The target is an alcohol dehydrogenase from Actinomycetes. Its binding site here consists of two exposed β-strand edges and the short, partly hydrophobic helix between them, and the binder is a 65-residue miniprotein. All structures and binding effects described below are computed, not measured.

Target sequence: MWALRQPGPGRFERVEVPAPTAGDLRDGEVLLRLKAGAICGSDVPKFLGHLDPDNPYTGHVGVPLHEIVAEVVASRADALPPGCRVVGIARTSHGLAEYLINPASLLHRLDGGLDDVRSTIVQPVATALSTLNRMPDVRGARVAVLGLGPLGLLFTHALKSRGADRVIGVDRVDRSDVAATFGVDELVTTNTRQWADTDWDDDKRPSVCVEAIGHRQEIVADAITALAPHGHLFVFGLPEDHYVLPMRPFFRKHLTLQAGTTVDWRRYLAEAEAYVHEHPELSASYITHVFPMSRAQEAYETYAQPAAGRLKVALTAEF

Starting binder sequence: MIEVFNIPPTFKLKFNYATRKLQVLDEDDKVLGEDPVEDDKKIYAVIRLYDKDGKLVQQIEEVKR

In the starting model, binder residues 9–13 form backbone hydrogen bonds with target L257, A259 and T261, while binder residues 59–63 pair with target D241, Y243 and L245. The intervening target helix carries M247, F250 and F251. Each trial modifies the working design, meaning the best design so far, and is judged against it.

## Trial 1: T10E+I43V

Binder T10, on a strand, rests against target R134 and G260, and binder I43, in a loop, touches target F251. Changing them to glutamate and valine is predicted to be deleterious, so the starting design stays. The variant cannot be placed reliably on the target, and this trial alone cannot tell us which substitution is responsible.

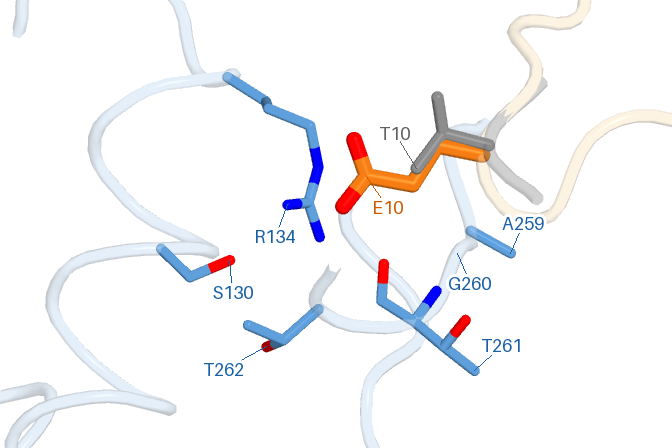
T10E, overlaid on the working design's pose near target R134, G260 and T261, with the old side chain gray, the new one orange and target residues blue. In every panel, a dashed line is a polar contact in that particular model; the text goes by what most predictions agree on, which may be fewer bonds.

## Trial 2: L13N+Q58K

Binder L13 lies against target F250 and L257, whereas binder Q58 only grazes target residues E240 to Y243. The double substitution is inferior by the score and is dropped. No dependable binding arrangement emerges. A polar asparagine may be a poor match for those hydrophobic neighbours, although the lysine could also contribute.

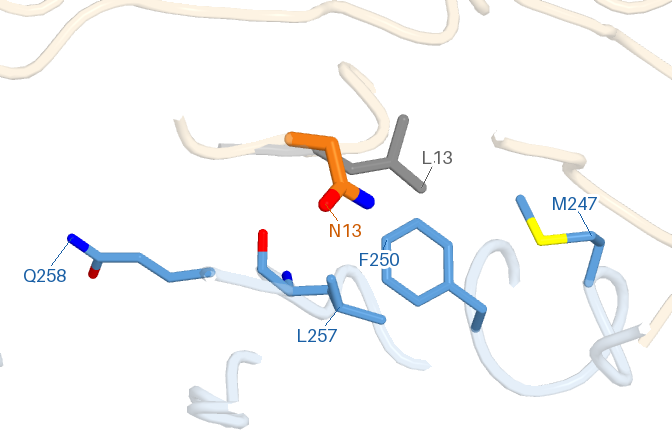
L13N, overlaid on the working design's pose beside target M247, F250 and L257.

## Trial 3: T10E

Now glutamate alone replaces the binder threonine next to target R134 and G260. It is predicted to be harmful and is not kept. An acid near an arginine might suggest a salt bridge, but the binder's placement is too uncertain to show one. Perhaps the compact, strand-favoring threonine fits this spot better than a long, charged side chain.

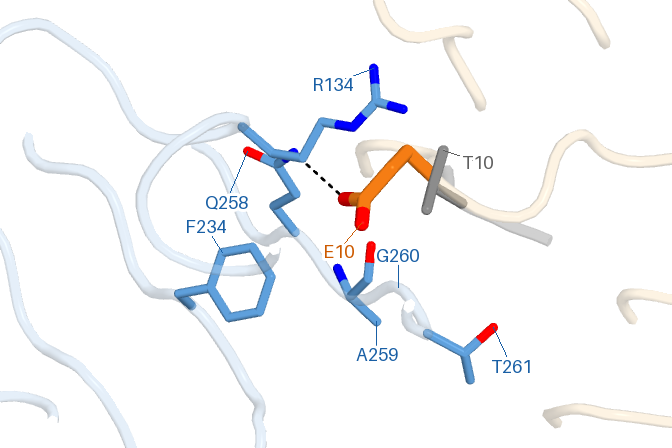
T10E with target R134, F234, Q258 and G260.

## Trial 4: K41P

The backbone of binder K41, in a loop, hydrogen-bonds to target R248. With proline here the modelled interface deteriorates, so lysine remains. There is no trustworthy pose to inspect, but proline restricts backbone geometry and may force the loop into a less suitable shape.

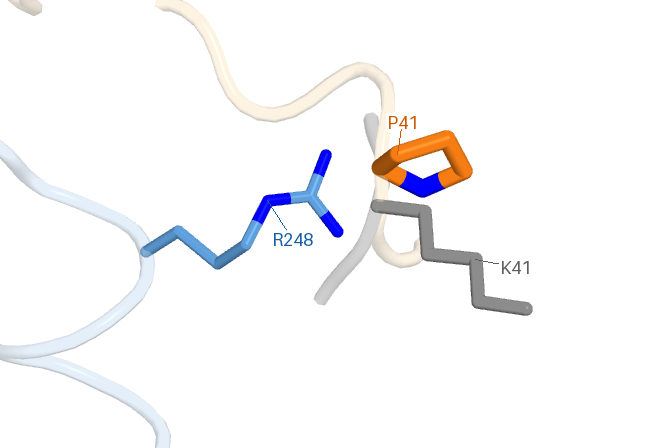
K41P beside target R248.

## Trial 5: E62M

Binder E62, on one of the pairing strands, touches target M247 and hydrogen-bonds to its backbone. Methionine is predicted to be strongly beneficial, and E62M enters the working design.

The new side chain nestles among target L245, M247 and F250. A flexible, nonpolar residue probably suits this greasy patch better than a carboxylate, which is costly to remove from water. Elsewhere, binder T10 gains a hydrogen bond to target R134 and binder Y44 meets target M247, while binder K41 and I43 lose their contacts with R248 and F251.

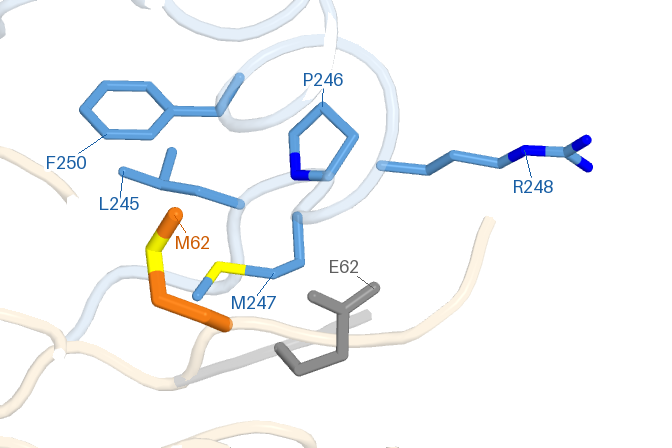
E62M among target L245, M247 and F250.

## Trial 6: Y17F+I60A

Binder Y17 sits in a loop against target F251 and H254, and binder I60 leans on target L245. This pair of substitutions is far inferior by the score and is discarded. Phenylalanine keeps the tyrosine's partners, but alanine no longer reaches L245. That lost packing is a plausible cause, though removal of the tyrosine hydroxyl may matter too.

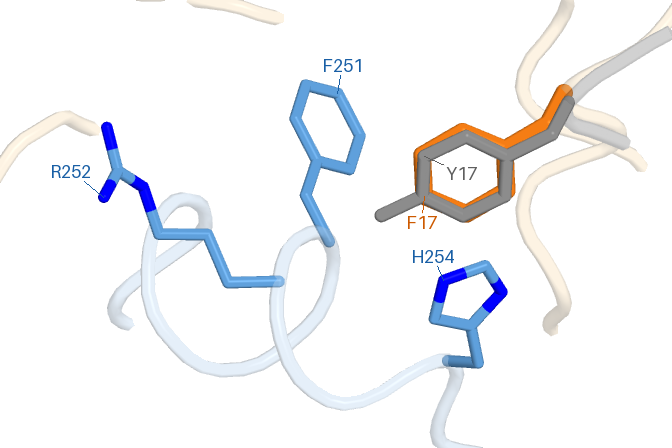
Y17F next to target F251, R252 and H254.

## Trial 7: M62T

Threonine replaces the binder methionine that contacts target L245, M247 and F250. The modelled interface deteriorates sharply, and M62 stays. Of those partners, T62 retains only M247. Threonine is generally comfortable in a strand, but it appears too short to span this patch.

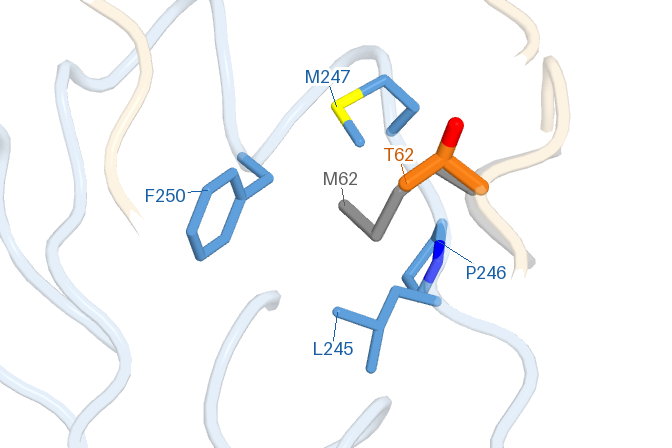
M62T with target L245, M247 and F250.

## Trial 8: F11T

Binder F11 touches target L238 and A259 and pairs with the A259 backbone. Threonine is predicted to be deleterious, leaving the working design unchanged. The backbone hydrogen bond survives, but packing against both residues disappears, suggesting that the aromatic ring adds something strand pairing alone cannot supply.

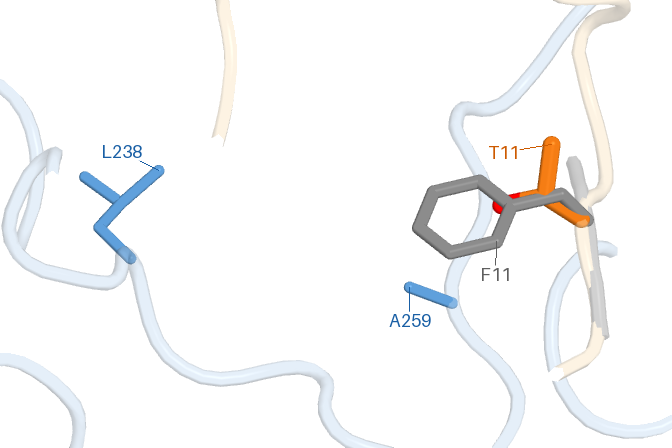
F11T beside target L238 and A259.

## Trial 9: Y44E

Binder Y44, on another strand, rests against target M247. Glutamate in its place is predicted to be neutral and is not adopted. E44 makes no consistent contact with the target, while binder L22 picks up target F251. The tyrosine's contact seems either dispensable or easily compensated.

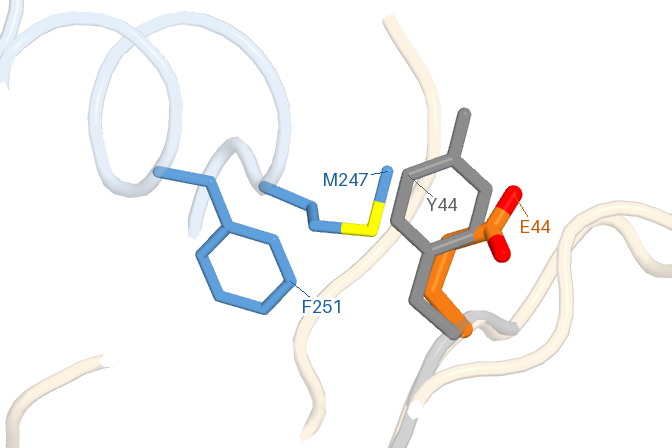
Y44E near target M247 and F251.

## Trial 10: L22F+V37N

Both binder residues face the target helix, L22 from a strand onto M247 and V37 from a loop onto F251. Together the substitutions are predicted to be very harmful, and neither is kept. F22 reaches target F250 as well as M247, but N37 has no stable partner. The ring may crowd the interface, or the asparagine may give up useful hydrophobic packing; the trial cannot separate the two.

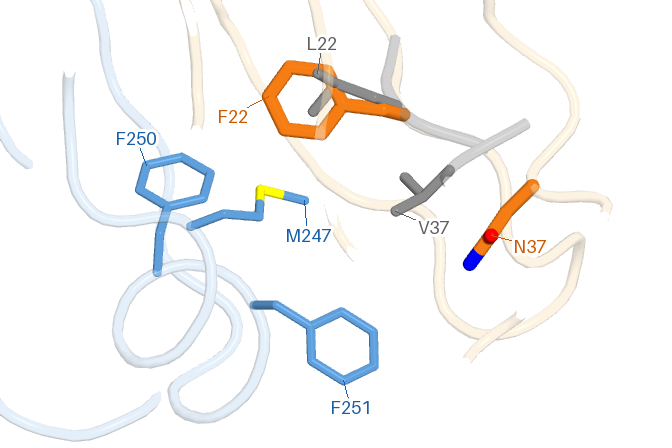
L22F+V37N with target M247, F250 and F251.

## Trial 11: F15L

Binder F15 extends from its strand to meet target F251. Leucine is predicted to be harmless, but offers no gain, so F15 remains. L15 still contacts F251, which suggests that a smaller hydrophobic side chain can do this job without an aromatic ring.

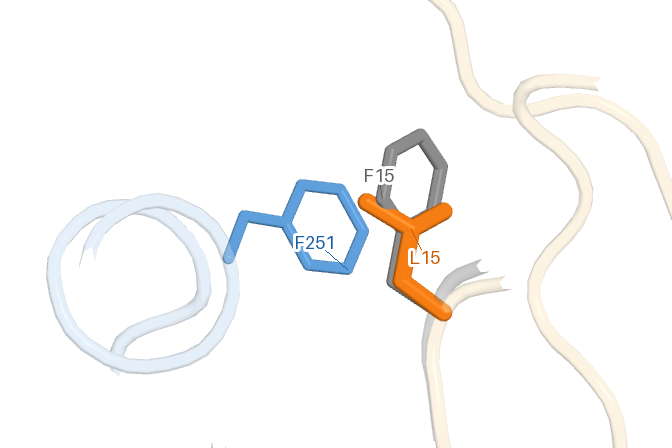
F15L beside target F251.

## Trial 12: L22E

Glutamate replaces the binder leucine lying against target M247. The variant is much inferior by the score and is set aside. Its position on the target is unresolved, so there are no new contacts to read. A likely difficulty is placing a charge against the hydrophobic face of the helix.

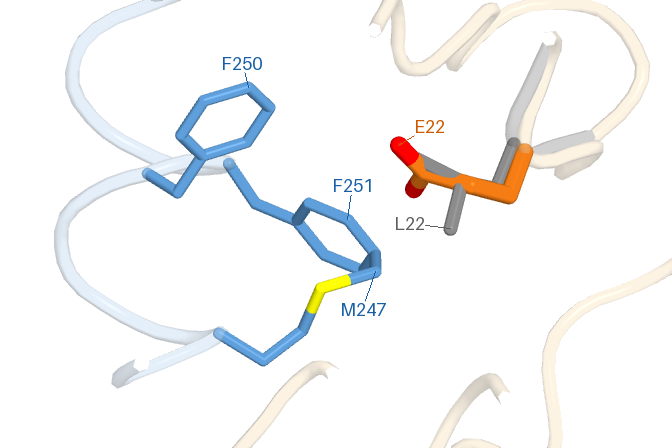
L22E, overlaid on the working design's pose near target M247, F250 and F251.

## Trial 13: L13Y

Binder L13 contacts target F250 and L257 and forms a backbone hydrogen bond with the latter. Tyrosine is predicted to be strongly deleterious and is rejected. Y13 preserves both interactions with L257 but loses F250, which binder L22 now touches. The long, rigid ring with its polar tip may not fit the space that leucine occupies.

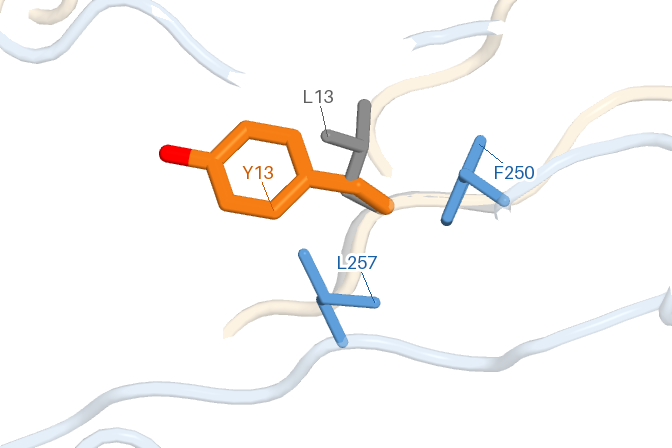
L13Y with target F250 and L257.

## Trial 14: L13I+Y44R

Isoleucine replaces binder L13, next to target F250 and L257, and arginine replaces binder Y44, next to target M247. The modelled interface improves, and both substitutions join the working design.

I13 keeps the leucine's contacts, while R44 only brushes M247. Binder L22 gains target F251, and binder Q59 hydrogen-bonds to target H242. Isoleucine's preference for strands could help, as could a more water-friendly residue at position 44. Neither is tested alone, so the credit belongs to the pair.

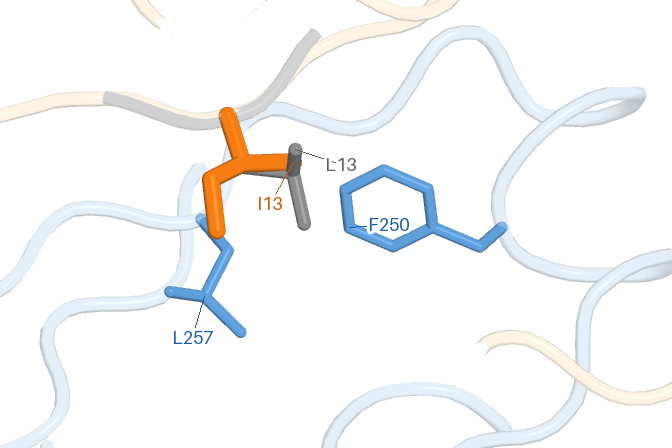
L13I beside target F250 and L257.

## Trial 15: R44M

Binder R44 makes only glancing contact with target M247. Methionine leaves the modelled interface about as good as before, and arginine stays. M44 does settle against M247, but binder L22 and V37 lose target F251. These shifts may cancel out, and together with trial 9 they suggest a tolerant position.

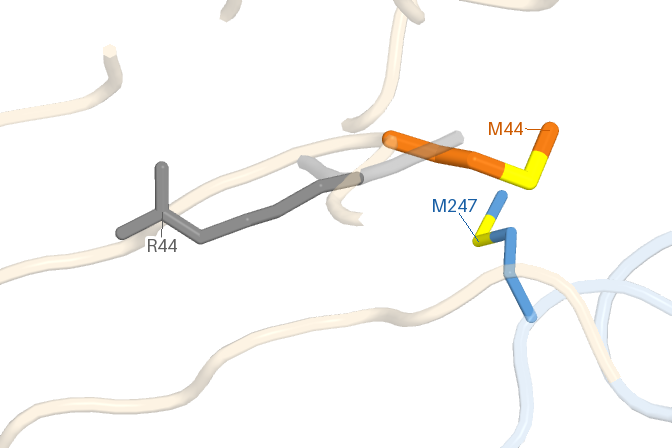
R44M near target M247.

## Trial 16: K14W

Binder K14 lies on a pairing strand, just skimming target F250, L255 and T256. Tryptophan is predicted to be neutral and is not carried forward. Despite its bulk, W14 touches the same residues just as lightly. Side chains alternate sides along a strand, so this one probably points away from the surface that its neighbours engage.

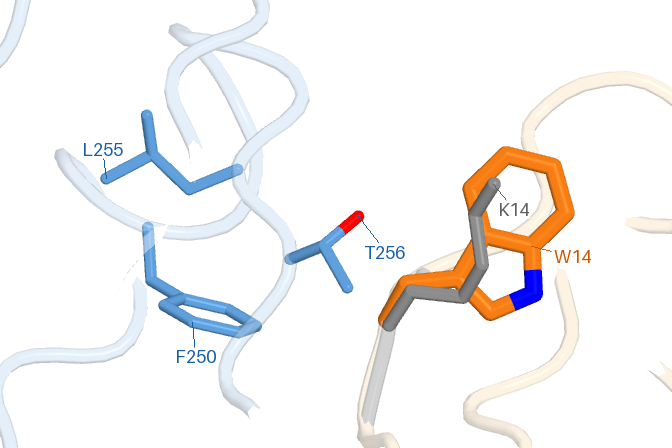
K14W with target F250, L255 and T256.

## Trial 17: M62V

Valine takes the place of binder M62, which contacts target L245, M247 and F250. The substitution is predicted to be highly harmful, so methionine is retained. V62 reaches only M247, and binder Y17 loses its hydrogen bonds to the backbone of target F251 and R252. Valine resembles threonine in shape and loses the same direct contacts, implying that this position needs reach as well as hydrophobicity.

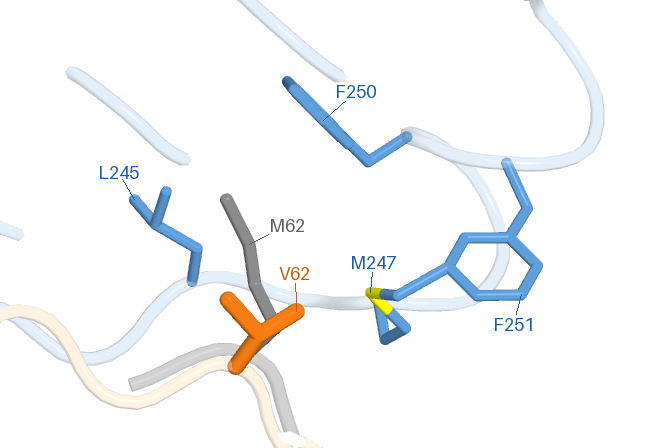
M62V among target L245, M247, F250 and F251.

## The resulting design

The best design overall carries L13I+Y44R+E62M. It is far superior to the start by the score, and its interface is predicted with confidence.

Final binder sequence: MIEVFNIPPTFKIKFNYATRKLQVLDEDDKVLGEDPVEDDKKIRAVIRLYDKDGKLVQQIEMVKR

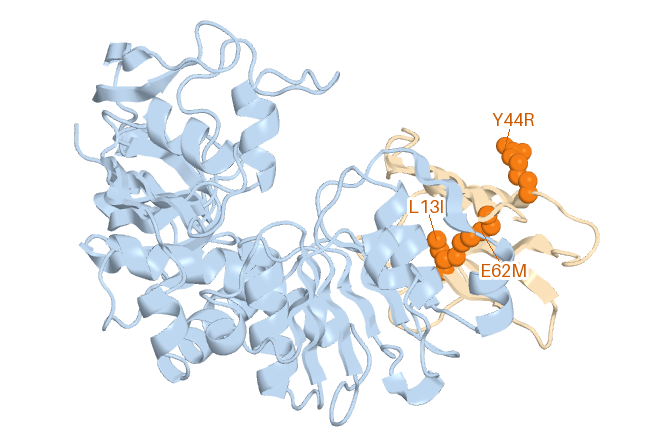
The final complex, with the target pale blue, the binder pale orange and the side chains that differ from the start shown as orange spheres.

## What this target wants from a binder

The predictions favor a binder that pairs with both target strand edges, through binder residues 9–13 and 59–63, and covers the hydrophobic surface between them. The clearest preference is at binder position 62, where a long, flexible, nonpolar methionine reaches target L245, M247 and F250. Glutamate, threonine and valine all fare much worse in the models.

On the other pairing strand, the predictions favor threonine over glutamate at binder position 10 and phenylalanine over threonine at 11. Position 13 suits a branched aliphatic residue, leucine or isoleucine, against target F250 and L257, and tyrosine is one to avoid there. Facing the helix, binder position 15 accepts phenylalanine or leucine, while 22 strongly prefers leucine to glutamate. Keeping binder Y17, V37 and I60 is prudent, although the evidence comes only from paired substitutions.

Binder positions 14 and 44 look permissive, and making them more hydrophobic brings no predicted gain. The models argue chiefly against putting acids on the hydrophobic patch, shortening side chains until they lose their partners, and introducing proline at binder position 41.